Engineer: How does an antibody grip a site where a small greasy patch lies among acidic side chains and a polar loop? The target is a bacterial ATP synthase F1 delta/epsilon subunit N-terminal domain-containing protein.

Target sequence: MAVTFHLEILTPNGSELDEQVVSIVAPGELGYLGVLANHAPLITTLSIGDLKVTFEGNREKHYRITGGILKVARNEAVLLTESIEESGE

Starting Fv: VH: EVQLVESGGGLVQPGGSLRLSCAASGFTGRHYVTHWVRQAPGKGLEWVASIIVDYGVAYYADSVKGRFTISADTSKNTAYLQMNSLRAEDTAVYYCARIAVVFPDKLRLKDTYWGQGTLVTVSS VL: DIQMTQSPSSLSASVGDRVTITCRASQSVSNKLAWYQQKPGKAPKLLIYSASKLASGVPSRFSGSRSGTDFTLTISSLQPEDFATYYCQQTLRAPFTFGQGTKVEIK

Backbone model:
């Protein structure tokens, strides 16, 4: 039984993902950063790069993003990016 | 009933400014993004700008970058397009469109609502 | 910028016909493709998003599909209210470009 947090990914095209997730690994400006449930509050810019999202049951999805903003607070995360493509399906 | 109403269009000389408004009513639930899309007379659709409303993050077409500013006032349920340094090629009907998610029968569906447009004419 | 090329530019068909409209992207847009219907003097209306998903309230005679960078809008049995101009739009990244439109005329 994995501890989860709410992740929403938004683009100018609307809501791209709105689910409970186990973890993400996002391309921060200073290197990749990981977010787990109950992470301390955080607002950071993201670079162009790969986003890994892990769901319950060891399912992973990989995305390519064009940078943006990641905001984490109160067991919720929102990732704002101009463009997102699923990769490695 | 869901409605979007654009206003603020009119005739303006090149180099002038106009502010368009997009007032929304009858929406229930969350909306995520407002777009401005324009259509020159007899031409197709052209995306102009978008704003992710709750976060104030905006995106612009290259043709309007630095001249146009999209904004939103959630307390008035209204979005705006400030248009400066207008050019003849900006002449068009300007539509606002709002992206929302609807849940018929627990299916998560996307929908886009449009106003009827406001005409901007840039001419000497 | 990603160019979207629609074909045909216009077509005529009878009530009950199966109609197909195609849209080609100049590079991959994944499934980030929308279809809109626009009637004369009216704003566009969303029909299909994510290449194949129907927007709320859209009749099931409309469908969308993808093969690589080629996208198809199909109307399985054309109705009198379906005469309009149809636009595709790539929704992957800015600028969110539209195709040039396809006018569908009812005989």

Analyst: It has to cover the patch while giving polar groups partners to replace water. All structures and outcomes here are model predictions, and experiments might disagree. Numbering is sequential along each chain. Binder residues carry HC (heavy chain) or LC (light chain); unprefixed residues are the target's.

Engineer: What does HC Y59->F + LC K32->R + LC R93->M do?

Analyst: It is predicted to destabilize the complex greatly. HC Y59 in CDR-H2 rests against P12 and E82, LC K32 in CDR-L1 pairs with E16, and LC R93 only grazes the target. The variant has no reliable placement, so its contacts are unknown.

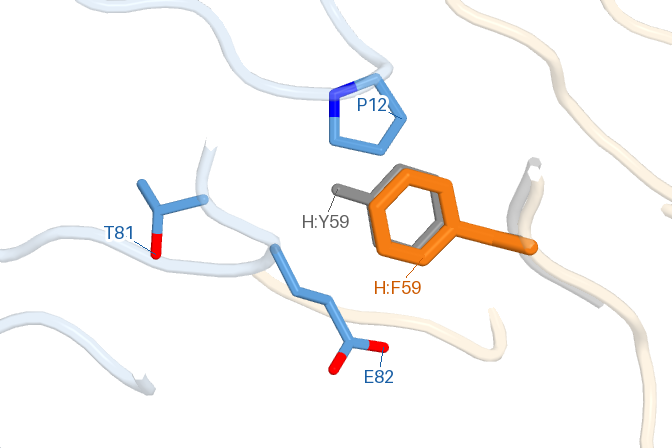
HC Y59->F beside P12, T81 and E82, with the old side chain gray, the new orange and the target blue. The close-ups each come from a single predicted structure, whose polar contacts are dashed; a bond that most other predictions lack is treated as absent in the text.

Engineer: And HC R108->L + HC K110->R, in CDR-H3?

Analyst: The pair is computed to be very unfavorable. HC R108 hydrogen-bonds to S15, and HC K110 to the N13 backbone. Leucine's side chain cannot hydrogen-bond, but with the variant's position uncertain, neither change can be singled out.

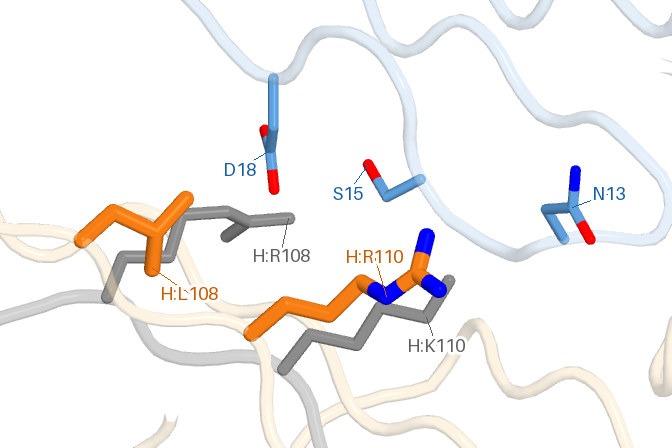
HC R108->L + HC K110->R near N13, S15 and D18.

Engineer: What about HC I52->V + HC Y59->L + LC T91->S?

Analyst: That is predicted to be very harmful. HC I52 covers L10, T11 and L80, while LC T91 in CDR-L3 meets N13. All three side chains shrink, possibly loosening the fit, and no dependable pose emerges.

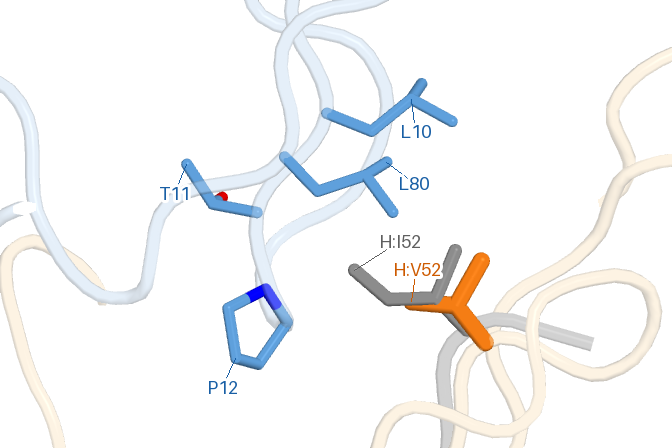
HC I52->V overlaid on the earlier pose, by L10, T11, P12 and L80.

Engineer: How does HC Y32->G + HC Y55->L fare?

Analyst: It is predicted to destabilize the complex severely. HC Y32 touches L10, and HC Y55 spans the greasy patch of L10, V78 and L80. Removing both rings may uncover it, though the new arrangement is unresolved.

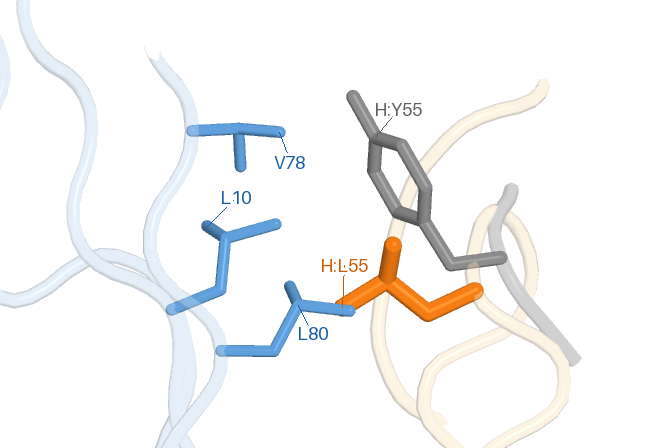
HC Y55->L overlaid on the earlier pose, by L10, V78 and L80.

Engineer: And HC Y59->K + LC T91->Y + LC L92->V?

Analyst: This round is computed to be strongly unfavorable. LC L92 lies against E85, its backbone bonding to S83. Tyrosine might crowd N13, and lysine offers P12 no ring, but the variant cannot be placed well enough to tell.

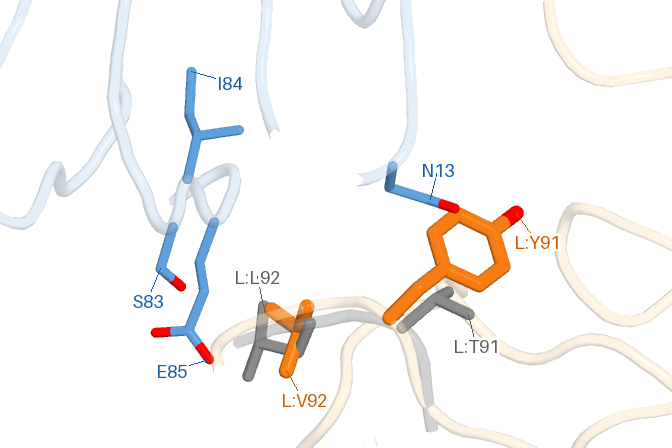
LC L92->V + LC T91->Y overlaid on the earlier pose, by N13, S83, I84 and E85.

Engineer: What happens with HC Y32->T + HC I52->R + LC F96->L?

Analyst: The set is predicted to be highly harmful. It trims the cover over L10, removes LC F96's ring from P12 and brings a charge toward the leucines. Any of these could explain the unsettled pose.

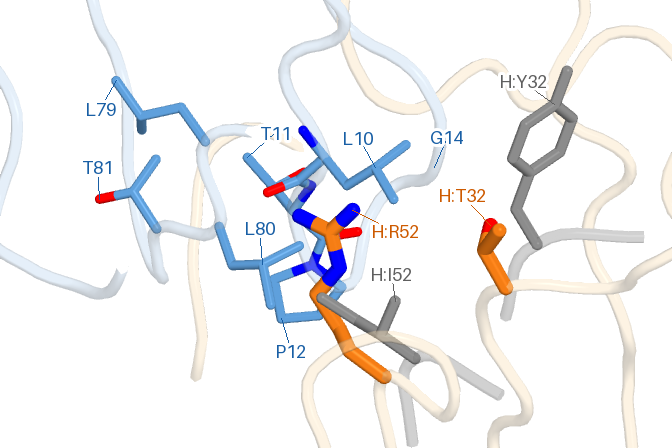
HC I52->R + HC Y32->T overlaid on the earlier pose, near L10, T11, P12 and L80.

Engineer: What about HC H31->N + LC F96->H?

Analyst: This is predicted to stabilize the complex, and becomes the best design so far. LC H96 keeps the P12 contact and adds N13, perhaps because a polar ring suits the neighboring amide. HC position 31 has no lasting contact before or after, and HC I52 loses L80. The changes share the credit.

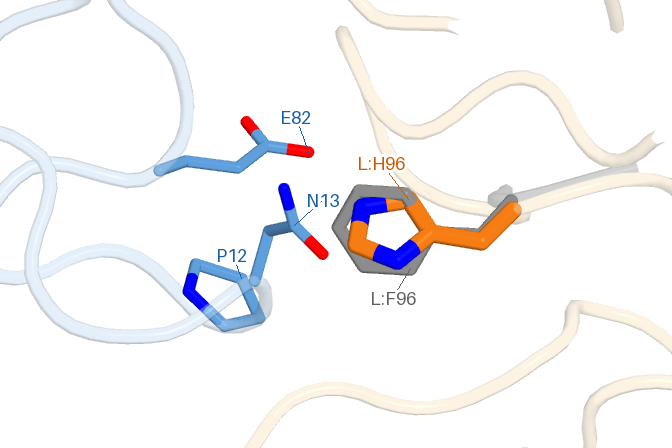
LC F96->H beside P12, N13 and E82.

Engineer: From there, HC I99->L + LC K32->G?

Analyst: The result is computed to be far less favorable. HC I99 leans on N13, and glycine cannot keep LC K32's salt bridge to E16. That loss is a plausible cause, although the new pose is uncertain.

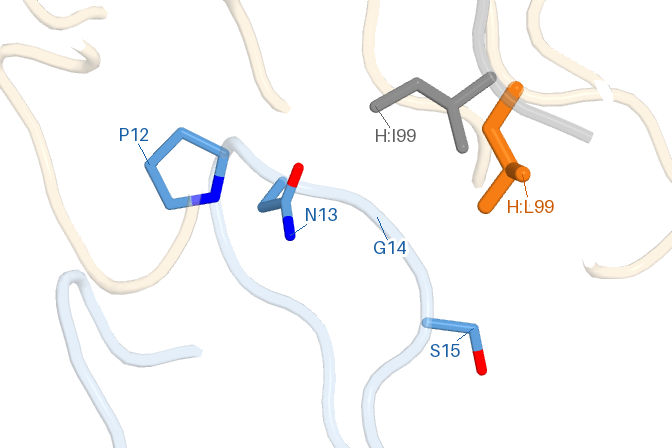
HC I99->L overlaid on the earlier pose, by P12, N13, G14 and S15.

Engineer: And HC R30->K + LC S30->E + LC T91->I?

Analyst: Together they are predicted to be very harmful. HC R30 has no stable partner in the best design so far. Isoleucine forfeits LC T91's hydrogen bond to N13, and glutamate might repel E85, which LC S30 brushes. No trustworthy pose is available to confirm either.

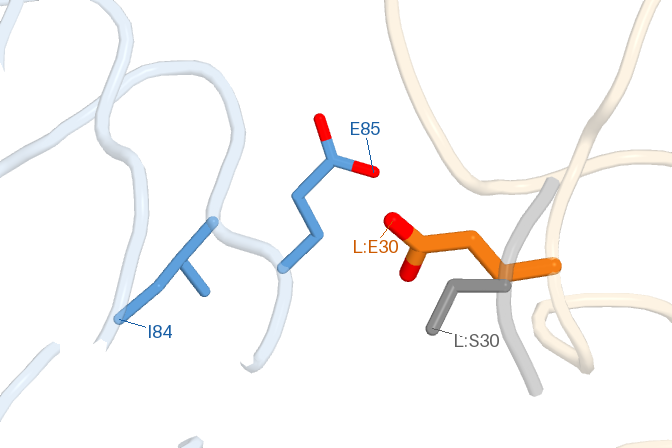
LC S30->E near I84 and E85.

Engineer: What does HC Y55->S + LC S30->F + LC L92->V give?

Analyst: It is predicted to destabilize the complex sharply, leaving its geometry unclear. Serine is probably too small to cover the greasy patch, while the LC changes reshape the surface facing E85.

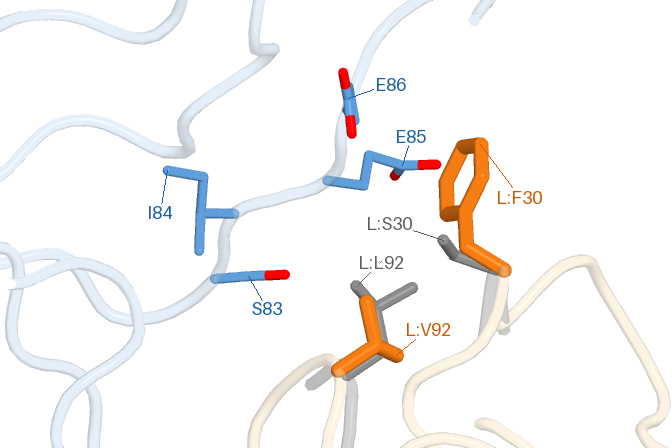
LC L92->V + LC S30->F overlaid on the earlier pose, by S83, I84, E85 and E86.

Engineer: And HC I52->V + HC I99->T + LC H96->Y?

Analyst: That combination is computed to be highly unfavorable. It alters packing along L10 through N13, and tyrosine may be too large where histidine meets P12 and N13. The variant finds no convincing position.

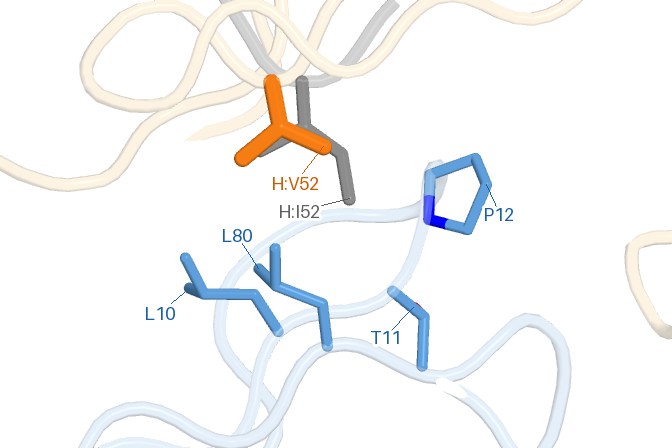
HC I52->V beside L10, T11, P12 and L80.

Engineer: How about HC S50->N + HC Y55->M + HC R108->V?

Analyst: This is predicted to be severely harmful. HC S50 skims P12, so asparagine may crowd it. Methionine lacks tyrosine's flat face, and valine cannot hydrogen-bond to S15. With the docking unresolved, the cause stays open.

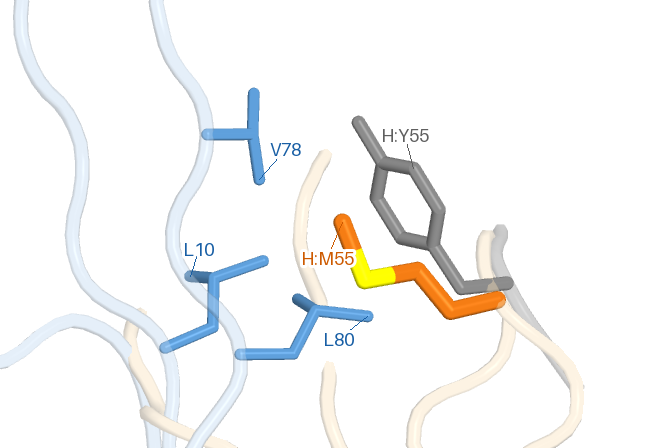
HC Y55->M overlaid on the earlier pose, by L10, V78 and L80.

Engineer: What of HC Y55->D + LC H96->F?

Analyst: The pair is predicted to destabilize the complex heavily, with no clear pose. Restoring phenylalanine undoes part of the earlier gain's makeup, but the starting design accommodates it. Aspartate facing L10, V78 and L80 is therefore the likelier problem.

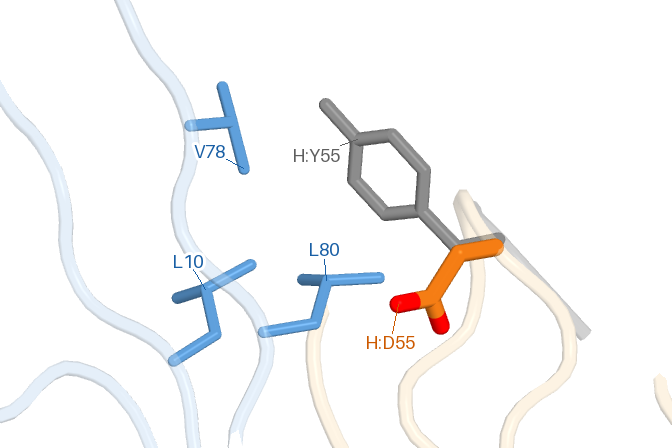
HC Y55->D overlaid on the earlier pose, by L10, V78 and L80.

Engineer: And HC I99->T + HC R108->L + LC A94->T?

Analyst: This is computed to be much more favorable, and is now the best design so far. LC T94 keeps alanine's backbone bond to E82 and adds a side-chain hydrogen bond and packing there. Meanwhile HC T99 only grazes N13, HC L108 gives up S15, and HC V33 loses G14. The E82 grip may explain the gain, but it is not isolated. Both HC changes also appear in unfavorable rounds, so context matters.

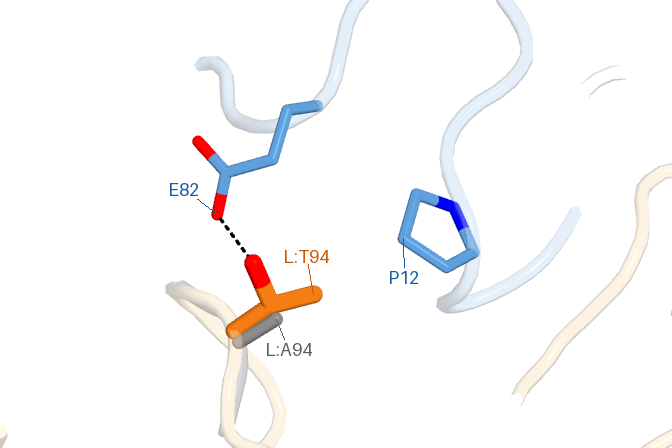
LC A94->T beside P12 and E82.

Engineer: On that design, HC Y55->R + HC Y59->F + LC T94->I?

Analyst: It is predicted to be extremely harmful. The hydroxyls near E82 disappear, and a charge replaces the ring over the greasy patch. Either could matter, since the variant's placement is unreliable.

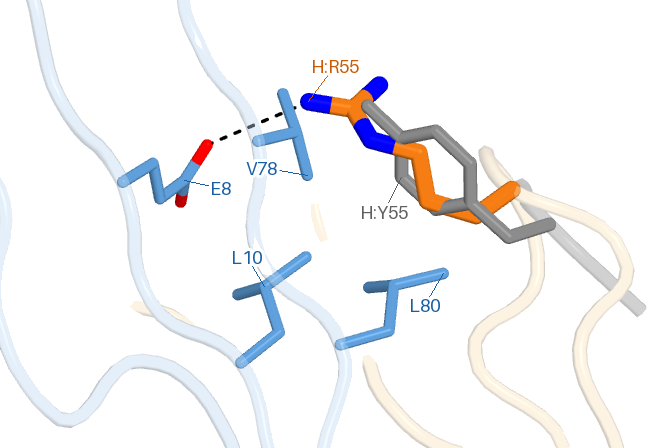
HC Y55->R near E8, L10, V78 and L80.

Engineer: What about LC T91->D + LC R93->I?

Analyst: That is computed to be strongly unfavorable. LC D91 retains the N13 contacts and adds a backbone bond, while HC V101 gains G14 and S15, and HC K110 bonds to N13. However, LC I93 trades a salt bridge with E85 for packing on E82 and S83, and LC H96 loses N13. Making the binder more negative against an acidic surface may outweigh the added contacts.

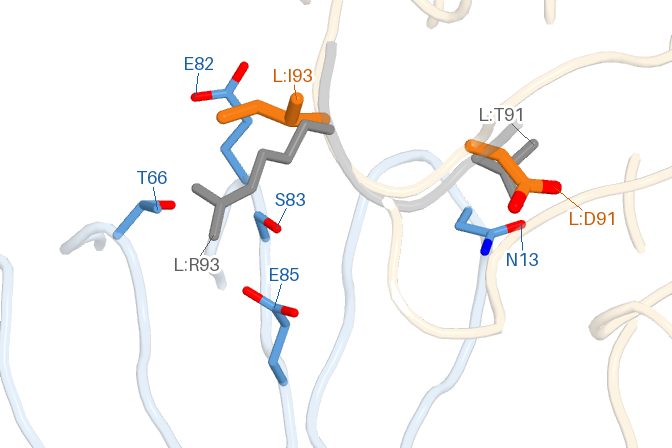
LC R93->I + LC T91->D among N13, T66, E82, S83 and E85.

Engineer: And HC F103->K + HC K106->G + HC K110->R?

Analyst: These are predicted to be helpful, and are kept. None of the old side chains holds a steady contact. HC K103 now pairs with E19, lies against D18 and bonds to its backbone. HC R110 pairs with E16 and bonds to the N13 and S15 backbones, while HC G106 stays out of contact. HC V101 gains G14 and S15, and HC L108 gains E16, though HC R30 loses a salt bridge to D18. Well-placed positive charges probably help, but no change is tested alone.

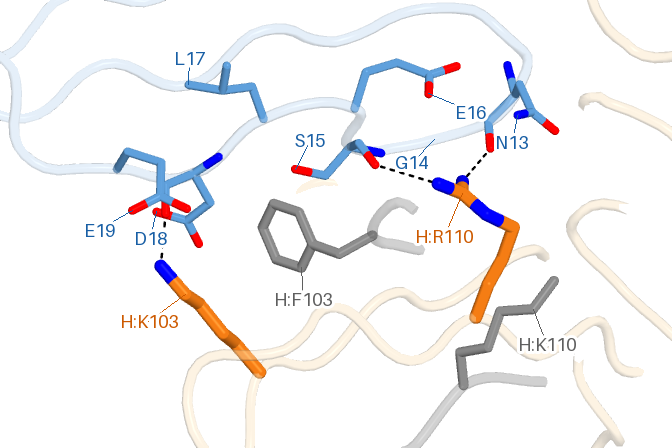
HC K110->R + HC F103->K along target residues N13 through E19.

Engineer: Which design is best overall?

Analyst: This one, combining the changes from rounds 7, 14 and 17. It is predicted to be far more favorable than the start, with a confidently modelled interface.

Final Fv: VH: EVQLVESGGGLVQPGGSLRLSCAASGFTGRNYVTHWVRQAPGKGLEWVASIIVDYGVAYYADSVKGRFTISADTSKNTAYLQMNSLRAEDTAVYYCARTAVVKPDGLLLRDTYWGQGTLVTVSS VL: DIQMTQSPSSLSASVGDRVTITCRASQSVSNKLAWYQQKPGKAPKLLIYSASKLASGVPSRFSGSRSGTDFTLTISSLQPEDFATYYCQQTLRTPHTFGQGTKVEIK

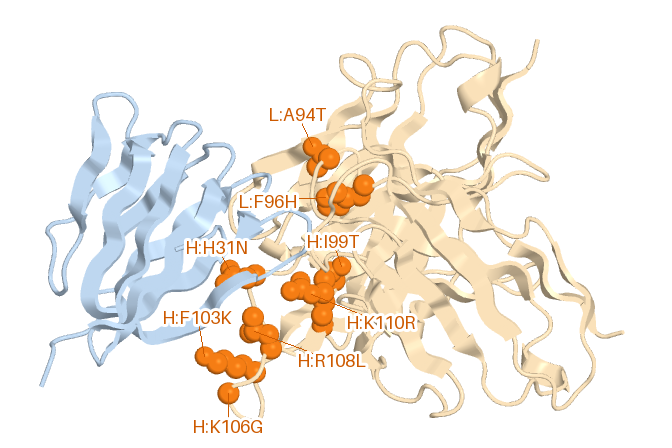
The final complex, target pale blue and binder pale orange, with side chains that differ from the start as orange spheres.

Engineer: So what does this target want?

Analyst: The predictions favor hydrophobic cover from HC I52 and HC Y55 over the greasy patch, with HC Y59 and LC H96 against P12. They favor small hydrogen-bonding side chains at LC T91 and LC T94, facing N13 and E82. Positive charges suit the acids: LC K32 and HC R110 at E16, HC K103 at E19, and LC R93 at E85.

They disfavor replacing the CDR-H2 tyrosines, putting charge on the greasy patch, or adding acids near the target's own. Every round changes several residues, so these preferences remain inferences.